Q: The target is a putative nucleic acid-binding protein with a PIN domain, from Hyphomicrobiales, and the binder is a nanobody.

Target: MKVLADTSIWIDHFRRTDGRLAGLLDHGDIVIHPFVIGELLLGRVSKASDMLDELNLLPKATIASNSEVLEFIVKRKLSGLGIGCVDAHLLASTMLTVEATIWTRDKRLLAAARSLKLAADIQ

Starting design: EVQLLESGGGLVQPGGSLRLSCAASGRTDRVIIMAWFRQAPGKERELVSEILLAGNTDYADSVKGRFTISRDNSKNTLYLQMNSLKPEDTAVYYCNATRMSASGDIDYWGQGTLVTVSS

A model of the two together, with the target as the first chain:
Amino acid sequence: MKVLADTSIWIDHFRRTDGRLAGLLDHGDIVIHPFVIGELLLGRVSKASDMLDELNLLPKATIASNSEVLEFIVKRKLSGLGIGCVDAHLLASTMLTVEATIWTRDKRLLAAARSLKLAADIQ
Amino acid sequence: EVQLLESGGGLVQPGGSLRLSCAASGRTDRVIIMAWFRQAPGKERELVSEILLAGNTDYADSVKGRFTISRDNSKNTLYLQMNSLKPEDTAVYYCNATRMSASGDIDYWGQGTLVTVSS
Repeated sequence: MKVLADTSIWIDHFRRTDGRLAGLLDHGDIVIHPFVIGELLLGRVSKASDMLDELNLLPKATIASNSEVLEFIVKRKLSGLGIGCVDAHLLASTMLTVEATIWTRDKRLLAAARSLKLAADIQ
Repeated sequence: EVQLLESGGGLVQPGGSLRLSCAASGRTDRVIIMAWFRQAPGKERELVSEILLAGNTDYADSVKGRFTISRDNSKNTLYLQMNSLKPEDTAVYYCNATRMSASGDIDYWGQGTLVTVSS
């Protein structure tokens, strides 16, 4: 089982260590998306290069192309649900990644993930 | 182009079991869903079960508890274990694969395998 943690999960972990994320990291069960890396880097006050190096060691999700995500948004009727473009990229890439689910604390992204049967069973 | 080849169909008595297989080949990267459909004589093709890459499954109500879908990603093979078979399960069973693409999802179909449940 692989878990793609969205930006919200990582931000909370950096503020206060999340034992569930730490456990998944230790077992090699976390996959990361380049857009999550980008959002984390943009929020960094210092040592962004060190963060980039560490996050790049993680296994990567299979990346949906921009055009694939656009078709995915239309096909899966994701319009008007209050999720952003990055969220749609994460959902599409989760669907492409073998044995992967997405973990988020954002209520709207979680609802979309559940409707696609992609939500991780983690709080 | 994804090629799908079903096998494992046949004649079985009510209460019996069969295991269907579907071997996928060709451009199987980005196949996101695999499924079994069936079509009985004179009826529309209906979804029996589907499985996502995440491993999540769904079943038609008429087969829940009796059928089990599974996928071996290393062999690109889809399975359907059919237990407690009934005459109403008689149909041609089709393998289906959905591939994500820049032009939208593309569905591929096998030629089907006949399952007959009869005394």

How does the nanobody sit?

A: All structures and outcomes here are predictions, with no binding measurements behind them. Numbering runs sequentially along each chain, not by an antibody scheme.

The binder's I32 (CDR1), L53 (CDR2) and M100 (CDR3) cover a hydrophobic patch formed by target F72, M95, L96 and V98. Around it, binder R30, D58 and D105 make salt bridges to target E68, K117 and R76, respectively. R30 also hydrogen-bonds to the target's I63 backbone, and the L53 backbone pairs with that of target E99.

Q: What does the first trial, G55L, do?

A: G55, in CDR2, has no steady target contact. Leucine is predicted to be strongly deleterious, leaving no reliable pose. Lost contacts cannot explain this; the loop may need a backbone shape that glycine adopts more easily.

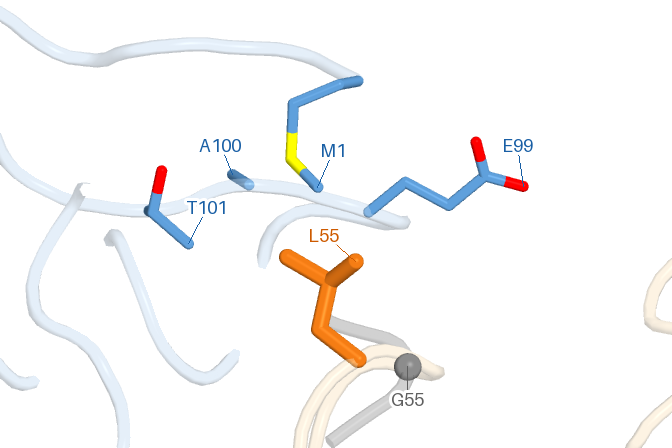
G55L overlaid on the earlier pose, with the old side chain gray, the new one orange, and target M1, E99, A100 and T101 blue. Only one of the repeated predictions is pictured each time, with dashes for its possible hydrogen bonds; the description keeps to bonds found in a majority of the models.

Q: What about E50W/L52F, also in CDR2?

A: E50 grazes target K117, and L52 grazes target L116, K117 and L118. The pair is computed to be very unfavorable, with no convincing placement. Two aromatic side chains may be too bulky here, though either could be responsible.

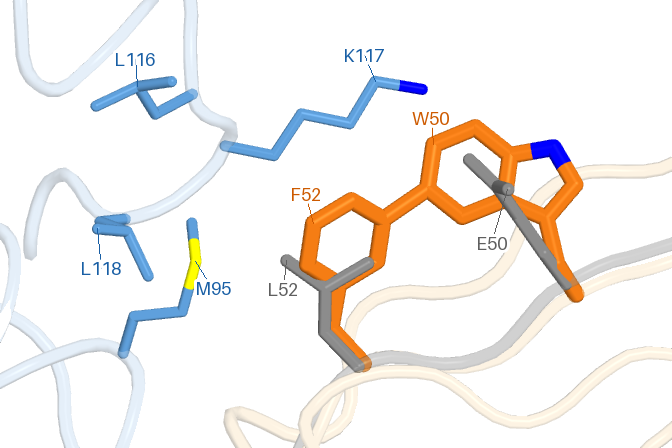
E50W/L52F beside target M95, L116, K117 and L118.

Q: And A102S, in CDR3?

A: A102 lightly touches the target helix carrying S67, E68 and E71. Serine is predicted to be neutral and is not kept. It makes the same faint contacts, so its hydroxyl seems to add little.

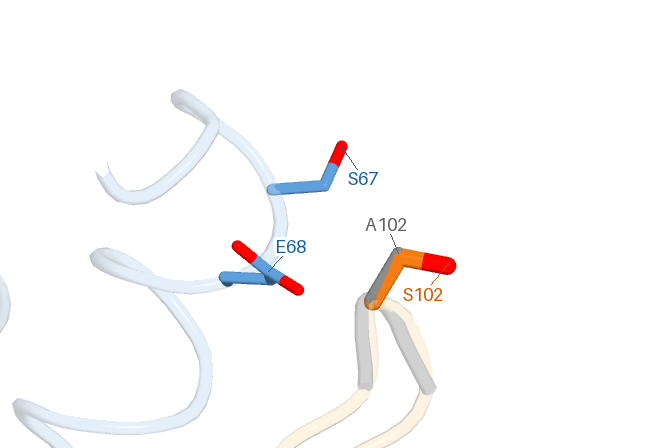
A102S beside target S67 and E68.

Q: How does L53R fare?

A: L53 rests against target L96 and V98. By the model, the variant is about as likely to bind, and leucine stays. Arginine preserves that packing and the backbone bond to target E99, and adds a hydrogen bond to the L96 backbone. Its long aliphatic stem probably stands in for leucine.

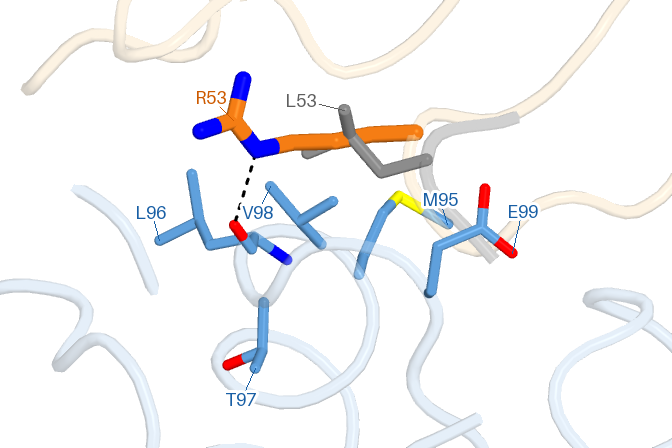
L53R with target residues M95 through E99.

Q: What happens with R30N, in CDR1?

A: R30 engages the target's I63 backbone, E68 and L96 at once. Asparagine is computed to be highly unfavorable, and no dependable pose emerges. Short and uncharged, it presumably cannot replace those interactions.

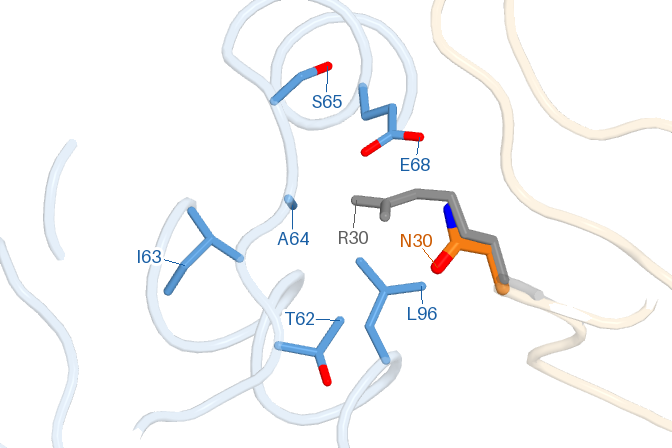
R30N overlaid on the earlier pose, near target I63, E68 and L96.

Q: And R30A/D58Q?

A: R30 pairs with target E68, and D58 in CDR2 with target K117. This variant is far less likely to bind, by the model, and has no trustworthy placement. Removing the charges behind two salt bridges is a plausible cause, but their shares cannot be separated.

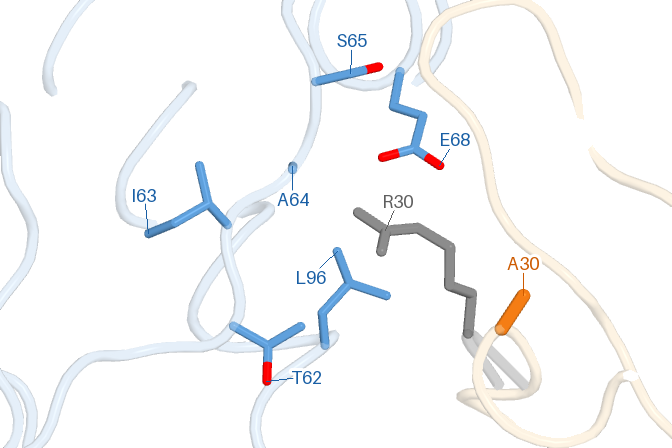
R30A overlaid on the earlier pose, near target I63, E68 and L96.

Q: What does L52M/D105E do?

A: L52 only brushes target L116 through L118, while D105 in CDR3 pairs with target R76. The combination is predicted to be strongly beneficial and becomes the current lead. M52 settles against target M95 and L118, and E105 keeps the salt bridge while also contacting target K75. Extra reach may help at both sites, though this trial isolates neither substitution.

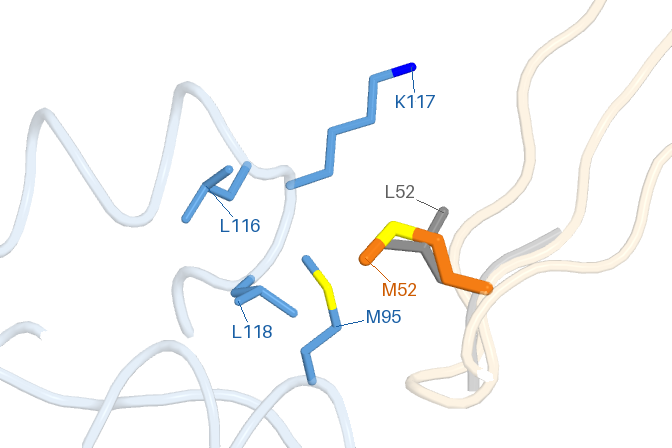
L52M among target M95, L116, K117 and L118.

Q: How about A54Y/N56E on that lead?

A: In CDR2, A54 skims target T94, M95, T97, E99, A100 and L118. N56 lies against target K117 and hydrogen-bonds to its backbone. The pair is predicted to be severely deleterious, without a reliable pose. Tyrosine may crowd a confined spot, or glutamate may break the hydrogen bond.

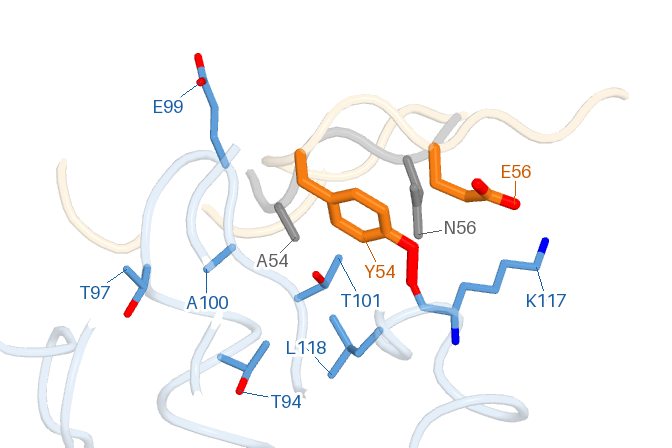
A54Y/N56E near target T94, T97, E99, K117 and L118.

Q: And A102L?

A: A102 still sits lightly by target S67, E68 and E71. Leucine is computed to be very unfavorable. The nanobody adopts a different pose, with L102 against target F72, A92, M95 and L96. Leucine may compete for the patch that binder I32 and M100 normally cover, so new hydrophobic contacts need not mean a better design.

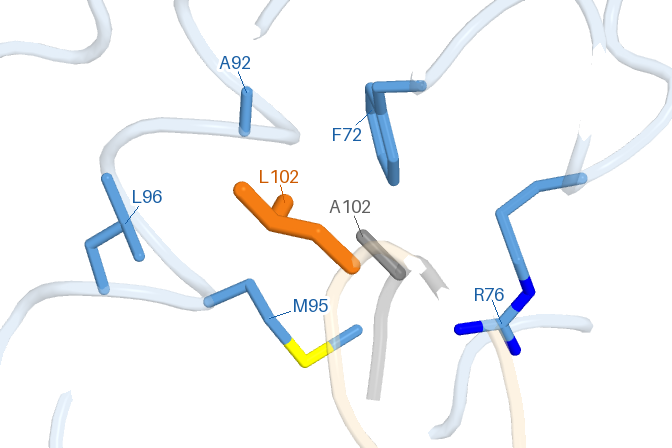
A102L near target F72, A92, M95 and L96, with the old binder overlaid on the new pose.

Q: What comes of R30M?

A: R30 lies along target E68 and L96, besides making its salt bridge and hydrogen bond. Methionine leaves the design much less likely to bind, by the model, with no settled pose. It could supply packing but neither polar interaction, which suggests that packing alone is insufficient.

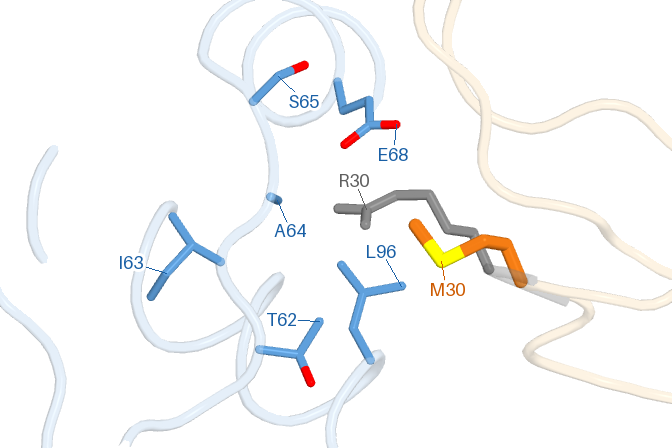
R30M beside target I63, E68 and L96.

Q: And R30K/G104F?

A: R30 links target I63 and E68, while G104 in CDR3 just reaches target E71. The pair is predicted to be strongly deleterious, and its placement is uncertain. Lysine keeps the charge but lacks arginine's branched hydrogen-bonding group, which may matter; phenylalanine might equally disturb CDR3.

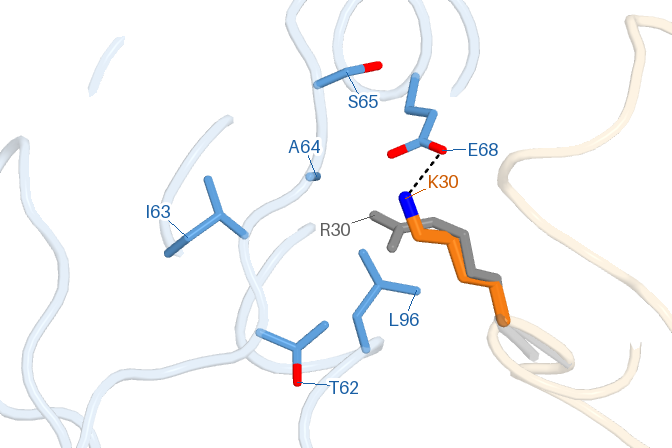
R30K beside target I63, E68 and L96.

Q: What about L53N/E105D?

A: L53 covers target L96 and V98, and E105 meets target K75 and R76. The pair is computed to be unfavorable, though less drastically. N53 hydrogen-bonds to the target's M95 and L96 backbones and retains the V98 and E99 contacts, but loses the packing against L96. D105 keeps the salt bridge and loses target K75, while binder A102 gains packing against target S67. The lost packing at either site may outweigh these gains.

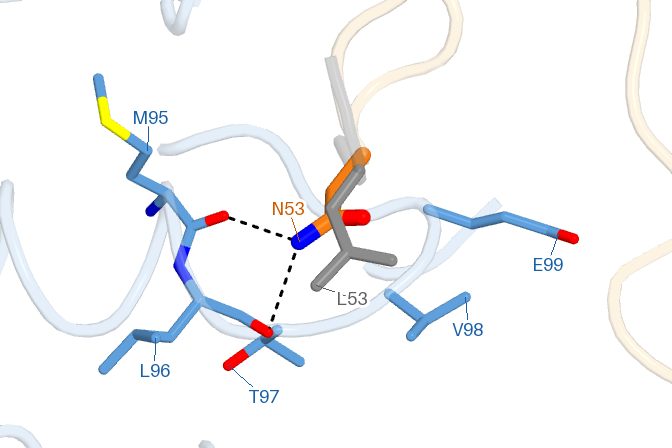
L53N with target residues M95 through E99.

Q: How does I33W/A102Y fare?

A: I33 in CDR1 has marginal contact with target R76, as A102 does with target S67, E68 and E71. By the model, the variant is far less likely to bind. No credible pose appears, perhaps because one or both large side chains cannot be accommodated.

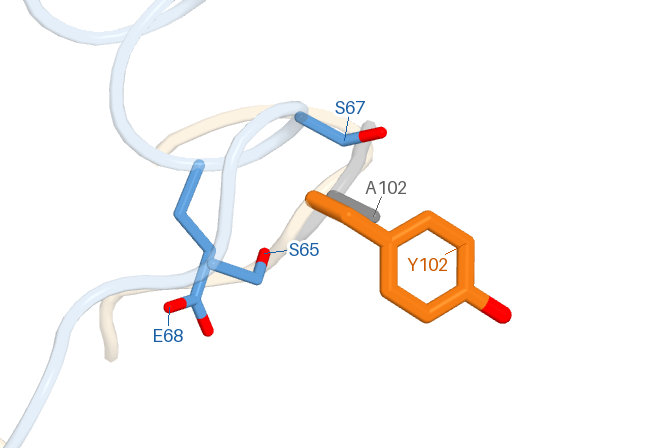
A102Y beside target S65, S67 and E68.

Q: And M52D/N56D?

A: M52 rests on target M95 and L118, and N56 bonds to the target's K117 backbone. The pair is computed to be highly unfavorable, with no dependable placement. Despite the nearby lysine, two carboxylates may be costly to bury, and neither can donate a hydrogen bond to a backbone carbonyl.

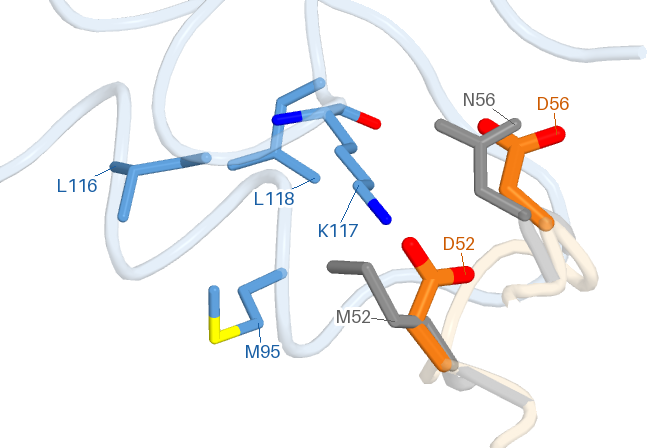
M52D/N56D overlaid on the earlier pose, near target M95, K117 and L118.

Q: What does M52N do?

A: It replaces that same methionine lying against target M95 and L118. The substitution is predicted to be beneficial and joins E105 in the current lead. N52 hydrogen-bonds to the target's K117 backbone, while binder D58 trades its salt bridge with K117 for packing. A neutral amide bonding to the backbone apparently suits this spot better than methionine's hydrophobic contact.

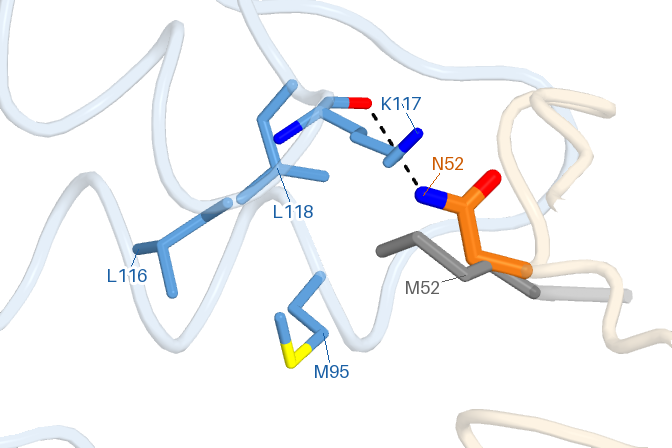
M52N among target M95, L116, K117 and L118.

Q: How about M100N/A102M, both in CDR3?

A: M100 lies against target E68, F72 and L96, while A102 only skims target S67, E68 and E71. The pair is computed to be very unfavorable. The pose changes, with M102 now against target E68, F72, A92, M95 and L96. N100 contacts target M95 and hydrogen-bonds to target R76 and the L116 backbone. Moving the methionine along the loop may drag the nanobody out of register, though neither substitution is isolated.

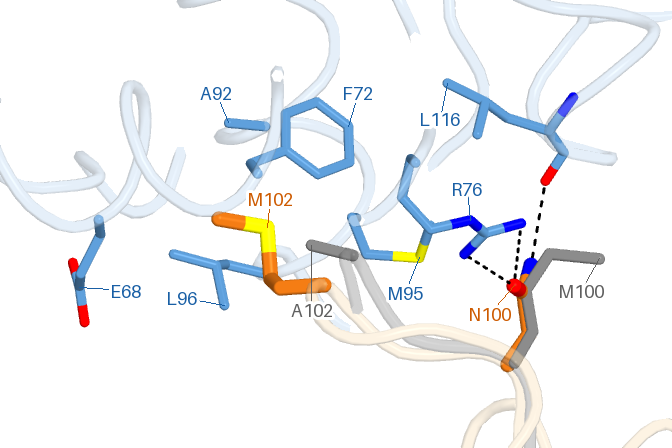
M100N/A102M near target F72, R76, M95, L96 and L116, with the old binder overlaid on the new pose.

Q: And A102S on the current lead?

A: A102 still grazes target S67, E68 and E71. Serine is again predicted to be neutral, and alanine stays. The contacts are unchanged, consistent with a position that accepts small side chains.

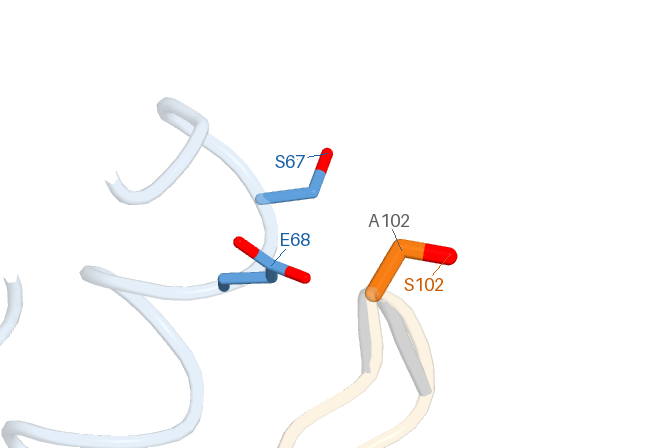
A102S beside target S67 and E68.

Q: Which design is best overall?

A: The current lead, which differs from the start by L52N/D105E. By the model, it is far more likely to bind than the starting design, and its interface is predicted with confidence.

Final design: EVQLLESGGGLVQPGGSLRLSCAASGRTDRVIIMAWFRQAPGKERELVSEINLAGNTDYADSVKGRFTISRDNSKNTLYLQMNSLKPEDTAVYYCNATRMSASGEIDYWGQGTLVTVSS

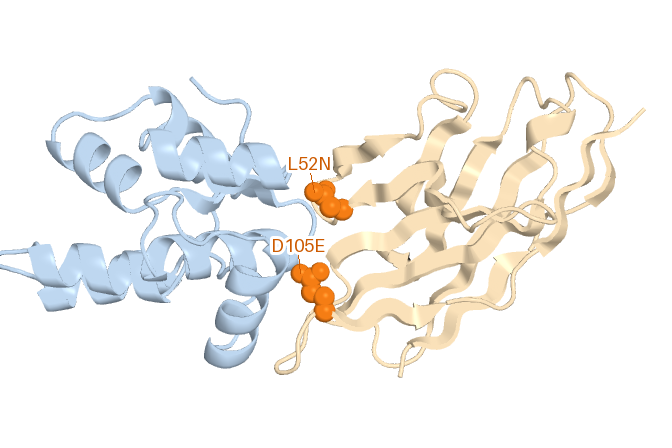
The whole final complex, with the target pale blue, the binder pale orange, and the side chains of binder N52 and E105 as orange spheres.

Q: What does this target want from a binder?

A: The predictions favor hydrophobic cover for target F72, M95, L96 and V98, supplied by binder I32, L53 and M100, with arginine also tolerated at 53. They favor arginine at binder position 30, reaching target E68 and the I63 backbone; every variant replacing it fares far worse. Neutral amides at binder 52 and 56 suit the target's K117 backbone. Glutamate at binder 105 reaches both target K75 and R76, though its effect is never isolated.

The predictions also favor keeping binder 55 as glycine and 102 small, since a larger hydrophobic residue at 102 can draw the nanobody into another pose. Aromatic residues around the interface edge and acids at binder 52 and 56 look best avoided, although that evidence comes only from paired substitutions.